The target is a proteasome alpha-type subunit from the Leishmania donovani species complex: MSYDRAITVFSPDGHLFQVEYAQEAVKKGLAAVGVLGSDCVVIAVEKKSAVKLQDSRTIRKIYKVDAHIYLAFAGLSADARVLINKAQLECQRFSLNYEDTIDVDMLVRYVAGVQQKSTQSGGSRPFGVATVIGGFNEDGKPHLWKTDPSGMCSAWRAVAIGRHDQTVIEYMEKNYKDGMSRDECVHFAIKSLLEVVESGSRNIELLVLQYKEERYLTEEELQKFVVEVEKEREEEAAKKKRQAEQE

The starting design is a 64-residue minibinder: QHEELLSDYGEEMALLDAAVEAYYAWQDALDDYGGDDEDDELVEAAKQAFKEAYQRLREYRRRQ

The predicted pose of the binder on its target:
């Protein structure tokens, strides 16, 4: 370990300025969520509306890391591209050398390790990126992980990153159920994201992972779920209003 | 029952930590490879150690 890995700059109030800066970049980033179901992983991300000359179908915000592992991020896109490329190369290196596919959490430990090293080197800065990584291990079981600019990683049943992520996480904690089916996970991911994203199927990209299968939902499929969620929110609001008037 | 879940998580994470450590030892052996017979033996030993650690982790998970 080089000597300059021990150099960390603290503010007078005990915060790490560089890591704090990186966390701020994440908090300004577009929202992303991940949801585990019984046999699936759903990743959904906020999209900014395309300008009218841009073909929005060519813009992906959920990235393939390997055939069985996908990643979404919040924060600085240039930093994310570096991190994603490193993750893709590691999966290829593992496959070449071990002659089998890497399990999700092995890859997550690599990604978090890259992020951690950037906090300890005197000549570098932390990646301004948090990630949601989802996929399937060799045993056919789904996994969902988060990494952050400090190099921490953790497994989640449902998780959010990016702007307003605490609001989304609080919603998920109140409403998540173990054993959700694929369509229940899709519905839950969309409803969670619509807590903080402007309604509309064009503002969401959603990927469904099942064992050895992946599918991005079309705009038409997304619109069906968005309409359903909006109706439920209206019914819930009306119910609460009636309950308050009766008390 | 909460304590049982924490114990299972702790064992799984210990197996994962061991597999990760063995994996990077193997990658270090590959990166240091000089091409002689001693290097071949070191790389193969490190690969075998990772294979064993990784199989223990995968076996644990299949039982869950």
């Amino acid at each position: 370990m080089s000597y300059d890995r021990a150099i960390t700059v603290f503010s007078p109030d005990g915060h790490l300025f560089q890591v704090e800066y990186a966390q701020e970049a994440v908090k300004k980033g577009l929202a992303a969520v991940g949801v585990l179901g019984s046999d699936c992983v759903v990743i959904a991300v906020e999209k900014k509306s395309a300008v009218k000359l841009q073909d929005s179908r060519t813009i992906r915000k959920i990235y393939k890391v390997d055939a069985h592992i996908y990643l979404a991020f919040a924060g600085l896109s240039a930093d994310a591209r570096v991190l994603i490329n490193k993750a893709q190369l590691e999966c290829q290196r593992f496959s070449l050398n071990y002659e089998d596919t890497i399990d999700v959490d092995m890859l997550v430990r690599y990604v978090a390790g890259v992020q951690q090293k950037s906090t300890q080197s005197g000549g570098s800065r932390p990646f301004g990126v948090a990630t949601v990584i989802g996929g399937f291990n060799e045993d056919g079981k789904p996994h969902l992980w988060k990494t952050d600019p400090s190099g921490m990683c953790s497994a989640w049943r449902a998780v959010a990153i990016g702007r307003h992520d605490q609001t989304v996480i609080e919603y998920m904690e109140k409403n998540y159920k173990d054993g959700m089916s694929r369509d229940e996970c899709v519905h839950f991911a969309i409803k969670s994201l619509l807590e903080v994203v402007e309604s509309g199927s064009r503002n969401i990209e959603l990927l469904v992972l099942q064992y050895k299968e992946e599918r991005y939902l079309t705009e038409e499929e997304l619109q069906k779920f968005v309409v359903e969620v909006e109706k439920e929110r209206e019914e819930e609001a009306a119910k609460k209003k009636r309950q308050a008037e009766q008390e | 029952q909460h304590e049982e879940l924490l114990s299972d998580y702790g064992e799984e994470m210990a197996l994962l930590d061991a597999a990760v450590e063995a994996y990077y030892a193997w990658q270090d052996a590959l990166d240091d490879y000089g091409g002689d017979d001693e290097d071949d033996e070191l790389v193969e030993a490190a690969k075998q150690a990772f294979k064993e650690a990784y199989q223990r982790l995968r076996e644990y998970r299949r039982r869950q």

The binder's two helices lie against a helical face of the target, where Phe94, Tyr98 and Met106 form a hydrophobic patch bordered by charged Glu90, Arg93, Asp103, Asp105 and Arg109. All structures and effects on binding here come from computer prediction, with nothing measured. Each round mutates the incumbent, the best binder so far, and is judged against it.

## Round 1

Problem: Binder Lys51 and Tyr54, in the second helix, both touch target Tyr98. Tyr54 also contacts target Phe94 and Met106 and hydrogen-bonds to Asp103. What happens with arginine in place of Lys51 and glutamate in place of Tyr54?

Solution: The modelled interaction gets much weaker, and no reliable pose emerges. Trading an aromatic ring for a negative charge beside target Asp103 is a plausible cause, though the two mutations cannot be separated.

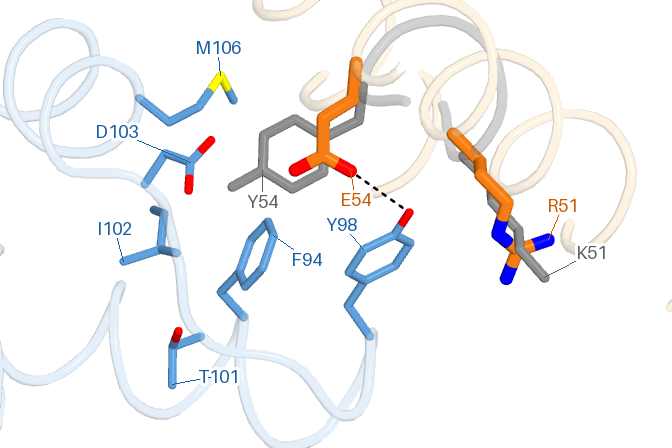
Glu54 and Arg51 near target Phe94, Tyr98 and Asp103, with old side chains gray, new ones orange and target residues blue. These views use one predicted model apiece and draw its polar contacts as dashes; a bond that most other predictions lack is treated as absent in the text.

## Round 2

Problem: Binder Tyr23, in the first helix, hydrogen-bonds to target Glu90 and shares target Phe94 and Met106 with binder Tyr54. What does lysine in place of both tyrosines do?

Solution: Again the modelled interaction is far weaker, with no dependable placement. Lysines might complement the nearby acids, but probably cover the hydrophobic patch poorly.

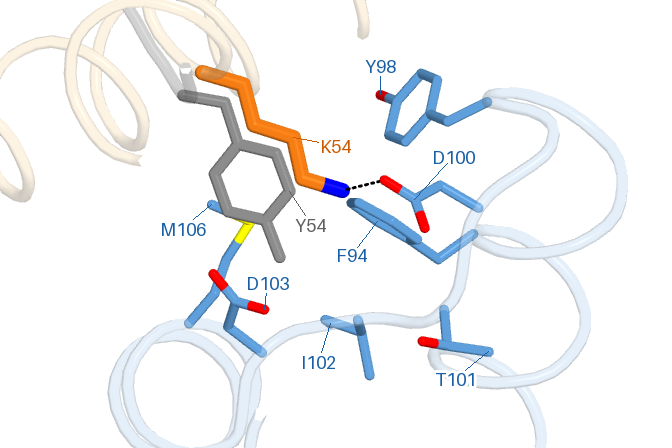
Lys54 with target Phe94, Tyr98, Asp103 and Met106.

## Round 3

Problem: Binder Leu16, in the first helix, rests against target Asp105 and Arg109. How does asparagine in place of Leu16 fare?

Solution: The modelled interaction weakens. Asparagine only grazes those residues, and binder Asp17 loses its salt bridge to target Arg109. Despite their charges, these neighbours seem to favor a nonpolar partner against their side-chain carbons.

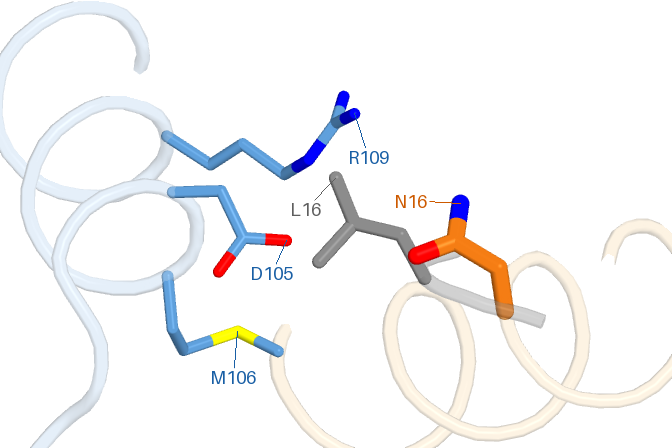
Asn16 beside target Asp105, Met106 and Arg109.

## Round 4

Problem: Binder Phe50, in the second helix, contacts target Phe94, Tyr98 and Met106. What follows from leucine in place of Phe50?

Solution: The modelled interaction gets weaker, despite new hydrogen bonds elsewhere. Leucine reaches only target Tyr98, suggesting that spanning the patch takes a broad ring. The starting design remains the incumbent.

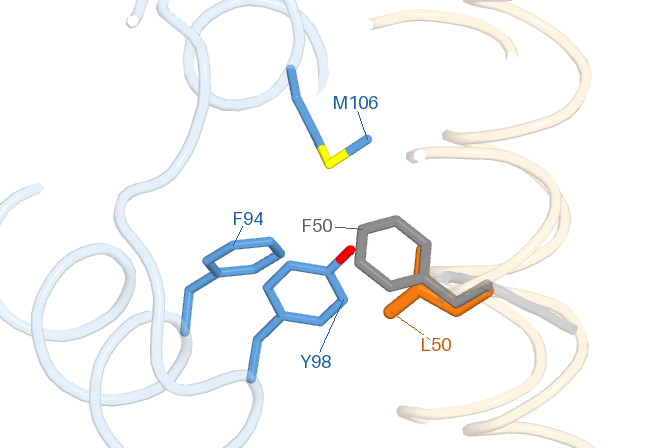
Leu50 with target Phe94, Tyr98 and Met106.

## Round 5

Problem: Binder Arg61, late in the second helix, forms a salt bridge with target Asp105 and a backbone hydrogen bond with Lys141. What does glutamine in place of Arg61 do?

Solution: The modelled interaction gets stronger, and Gln61 joins the incumbent. Glutamine hydrogen-bonds to target Asp105 and keeps the backbone bond, so a charge appears unnecessary. Far away, binder His2 and Glu4 gain contact with target Glu173, and binder Tyr9 with target Trp145. These may contribute, but their link to the mutation is unclear.

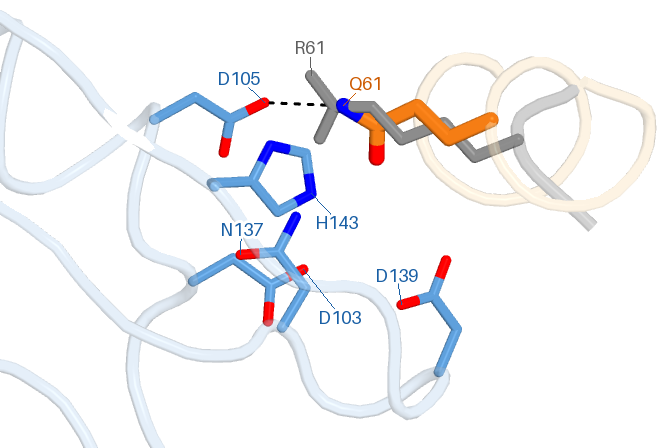
Gln61 near target Asp103, Asp105 and His143.

## Round 6

Problem: Binder Gln61 bonds to target Asp105, while binder Arg62 pairs with target Glu138 and bonds to Lys141. What about tyrosine in place of Gln61 and asparagine in place of Arg62?

Solution: A much weaker modelled interaction results. Tyrosine still bonds to target Asp105 and adds contact with His143, but asparagine merely brushes target Asp139. The salt bridge and both backbone bonds to target Lys141 disappear, a possible cost that cannot be assigned to either mutation alone.

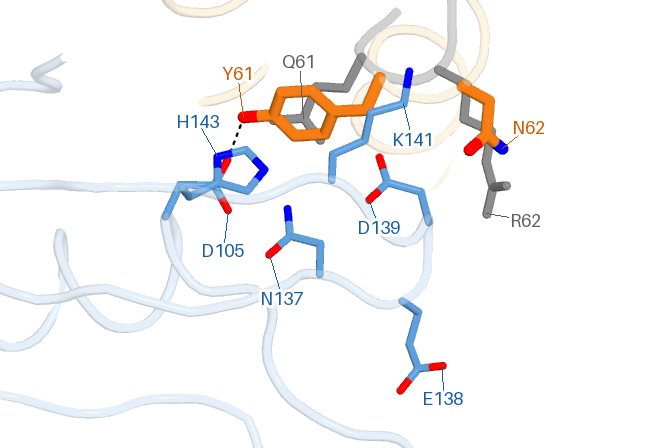
Tyr61 and Asn62 among target Asp105, Glu138, Lys141 and His143.

## Round 7

Problem: Binder Ser7, in the N-terminal loop, touches target Ala155 and shares a backbone hydrogen bond with it. How does valine in place of Ser7 fare?

Solution: The modelled interaction strengthens, so Val7 is carried forward. Valine keeps the bond and also meets target Trp156. Its branched, nonpolar side chain likely suits an extended chain running along this target strand.

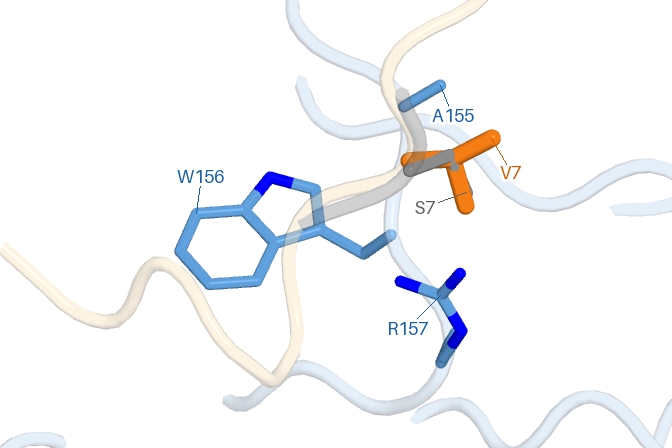
Val7 alongside target Ala155, Trp156 and Arg157.

## Round 8

Problem: Binder Asp31, in the first helix, forms a salt bridge with target Arg93. What is the effect of glutamate in place of Asp31?

Solution: The modelled interaction is essentially unchanged, and Asp31 stays. Glutamate makes the same bridge, presumably because flexible arginine accommodates either length.

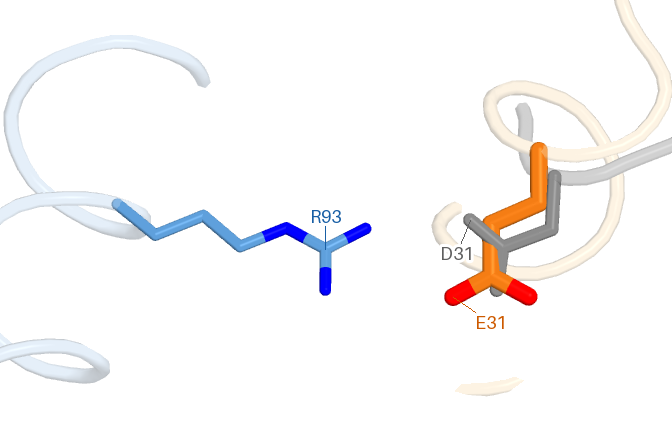
Glu31 with target Arg93.

## Round 9

Problem: Binder Leu5, in the loop, nestles against target Trp156, Met172, Glu173 and Tyr176, and pairs its backbone with Arg157. What does alanine in place of Leu5 do?

Solution: It weakens the modelled interaction. Alanine holds no lasting contact, and binder His2 also loses target Trp156, Gln166 and Ile169. Leucine probably anchors this stretch of loop in a hydrophobic hollow.

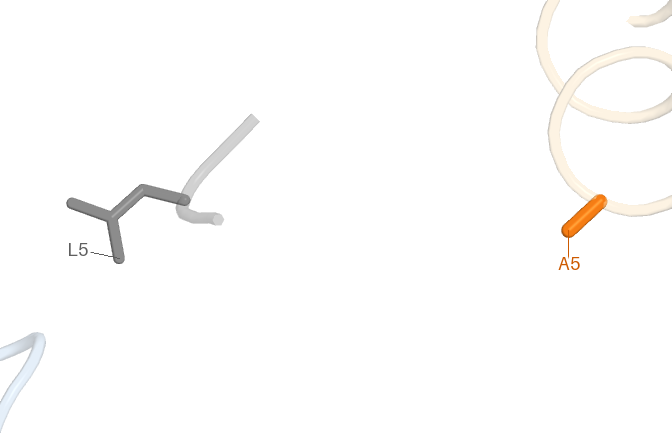
Ala5, with the old binder overlaid on the new pose and no target residue near enough to draw.

## Round 10

Problem: In the loop, binder Gln1 skims target Glu173, while binder Tyr9 hydrogen-bonds to target His143 and lies against Trp145 and Ala155. What happens with asparagine in place of Gln1 and serine in place of Tyr9?

Solution: The modelled interaction gets stronger, and both mutations enter the incumbent. Asparagine skims the same residue and serine makes no persistent contact, so the contacts do not explain the gain. This round alone cannot credit either mutation.

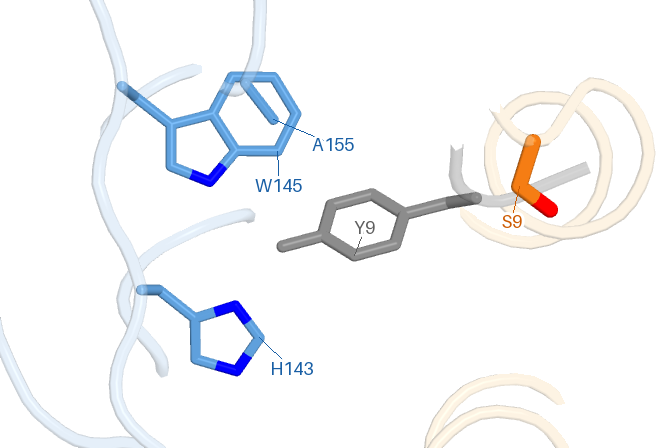
Ser9 with target His143, Trp145 and Ala155.

## Round 11

Problem: Binder Leu16 now touches target Trp145 as well as Asp105 and Arg109, and binder Tyr23 bonds to target Glu90. What comes of valine in place of Leu16 and phenylalanine in place of Tyr23?

Solution: The modelled interaction weakens sharply. Valine contacts target Asp105 and Met106 but misses Arg109 and Trp145. Phenylalanine stays on the patch but cannot bond to target Glu90, which binder Tyr24 picks up instead. Either the shorter reach or the missing hydroxyl could be responsible.

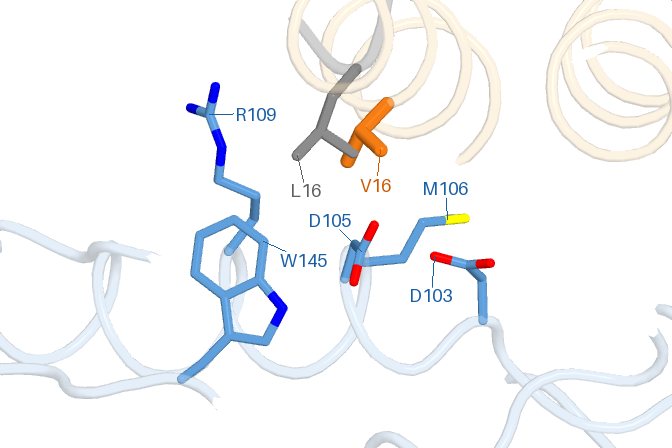
Val16 with target Asp105, Met106, Arg109 and Trp145.

## Round 12

Problem: Binder Gln27, in the first helix, hydrogen-bonds to target Arg93, and binder Phe50 spans the hydrophobic patch. How do alanine in place of Gln27 and tyrosine in place of Phe50 fare?

Solution: Together they make the modelled interaction much weaker. Alanine loses the bond, tyrosine touches only target Met106, and binder Tyr54 slips off target Phe94. The added hydroxyl may disturb the aromatic cluster, though the lost bond could matter too.

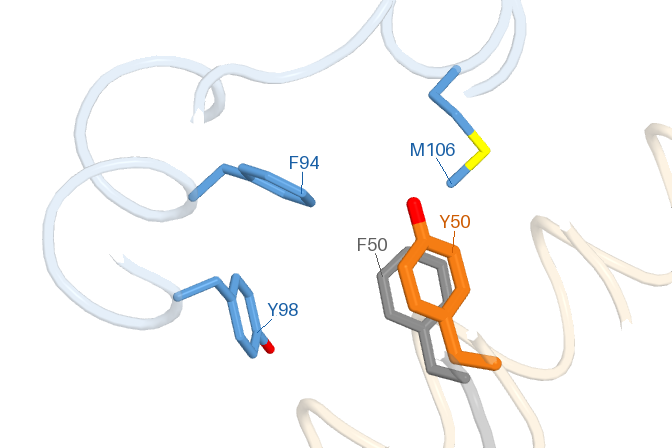
Tyr50 with target Phe94, Tyr98 and Met106.

## Round 13

Problem: Binder Ser9 has no regular target partner. What does tyrosine in place of Ser9 do, with Asn1 retained?

Solution: The modelled interaction gets weaker. The ring returns to target Trp145 and Ala155, while binder Asp31 loses its bridge to target Arg93. This isolates position 9 and suggests that serine contributed to the earlier gain, perhaps because a bulky ring hinders the fit elsewhere.

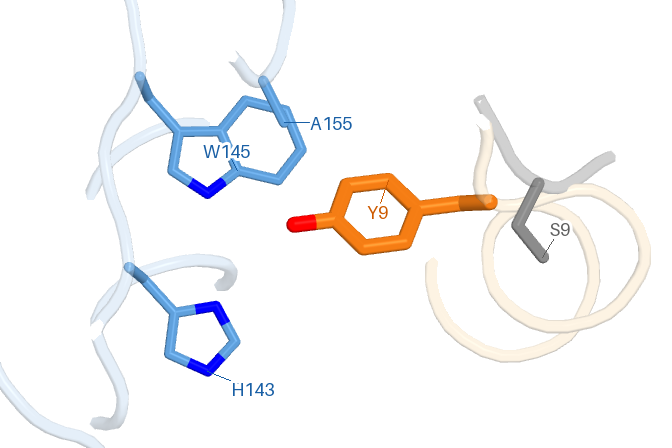
Tyr9 near target His143, Trp145 and Ala155.

## Round 14

Problem: Binder Arg58, in the second helix, forms a salt bridge with target Asp103. What follows from phenylalanine in place of Arg58?

Solution: The result is a weaker modelled interaction. The ring leans on target Asp139 but offers no charge, which this acidic stretch likely favors at position 58.

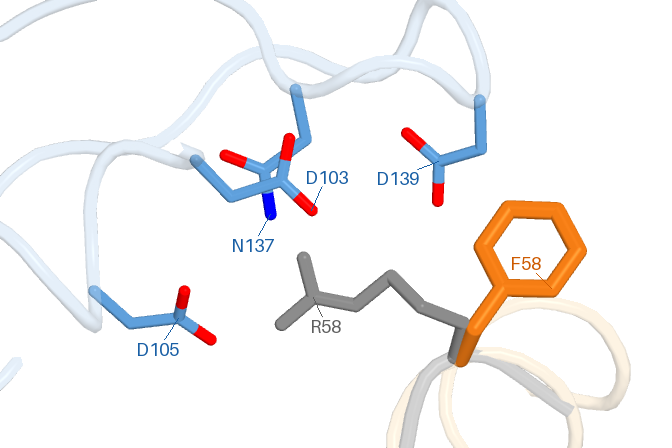
Phe58 among target Asp103, Asp105 and Asp139.

## Round 15

Problem: Binder Leu16 sits against target Asp105, Arg109 and Trp145, and nearby binder Ala19 grazes target Met106. What about aspartate in place of Leu16 and leucine in place of Ala19?

Solution: The modelled interaction becomes far weaker, and the binder cannot be placed with confidence. Aspartate may repel target Asp105, leucine may crowd target Met106, or both.

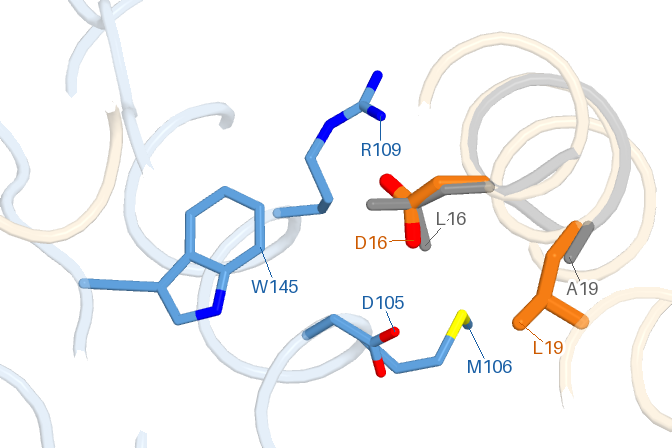
Asp16 and Leu19, overlaid on the earlier design's pose, with target Asp105, Met106, Arg109 and Trp145.

## Round 16

Problem: Binder Leu16 still contacts target Asp105, Arg109 and Trp145. How does methionine in place of Leu16 fare on its own?

Solution: The modelled interaction is much weaker. Methionine retains only target Asp105. Hydrophobicity alone seems insufficient, and every substitution tried here is consistent with a need for leucine's particular length and branching.

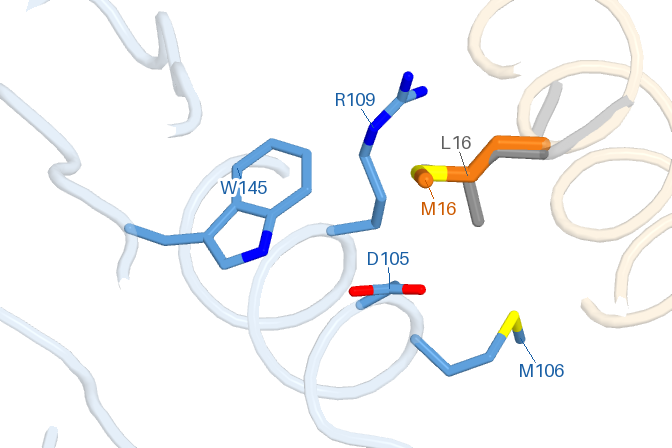
Met16 with target Asp105, Arg109 and Trp145.

## Round 17

Problem: Binder His2, in the loop, touches target Trp156 and Ile169 and hydrogen-bonds to Gln166 and Glu173. What does phenylalanine in place of His2 do?

Solution: The modelled interaction holds about steady, and His2 stays. Phenylalanine contacts the same residues plus target Glu170, so its packing may offset the lost hydrogen bonds.

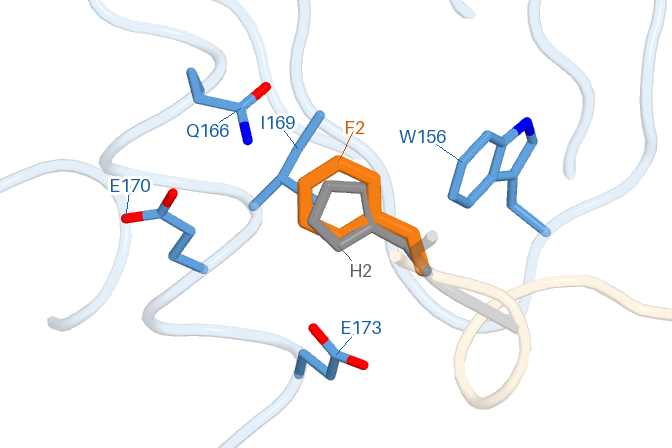
Phe2 among target Trp156, Gln166, Ile169 and Glu173.

## Round 18

Problem: Binder Val7 pairs its backbone with target Ala155 and lies against Ala155, Trp156 and Arg157. What happens with glycine in place of Val7?

Solution: The modelled interaction weakens. The backbone bond survives, but the packing goes. Valine outperforms both glycine and serine, probably by adding nonpolar surface and stiffening the loop.

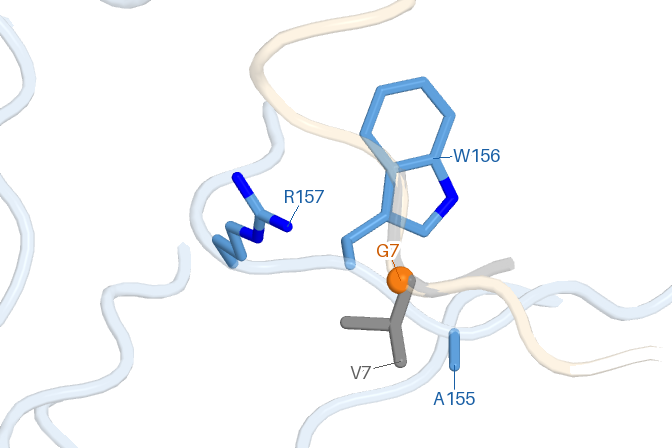
Gly7 beside target Ala155, Trp156 and Arg157.

## What the target wants

The best design is the incumbent from round 10, carrying Asn1, Val7, Ser9 and Gln61: NHEELLVDSGEEMALLDAAVEAYYAWQDALDDYGGDDEDDELVEAAKQAFKEAYQRLREYQRRQ

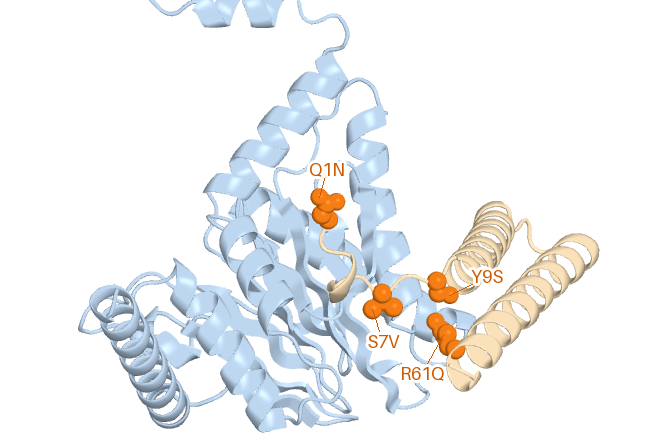
The final complex, with the target pale blue, the binder pale orange and side chains that differ from the start as orange spheres.

Its modelled interaction is much stronger than the starting design's, and its interface is confidently predicted.

The predictions favor aromatic cover for target Phe94, Tyr98 and Met106, supplied by binder Tyr23, Phe50 and Tyr54, although the tyrosines are only changed in paired mutations. They also favor leucine at binder position 16, against target Asp105, Arg109 and Trp145. Along the target strand from Ala155 to Arg157, they favor backbone pairing supported by binder Leu5 and Val7, with histidine or phenylalanine at position 2 and a small serine at 9.

Around the rim, the predictions favor binder Arg58 facing target Asp103 and neutral Gln61 facing target Asp105, while either acid at binder position 31 serves target Arg93. They disfavor charges on the hydrophobic patch, smaller side chains at binder positions 5, 7 and 50, reshaping Leu16, and adding a ring at 9 or 58 merely to make contact.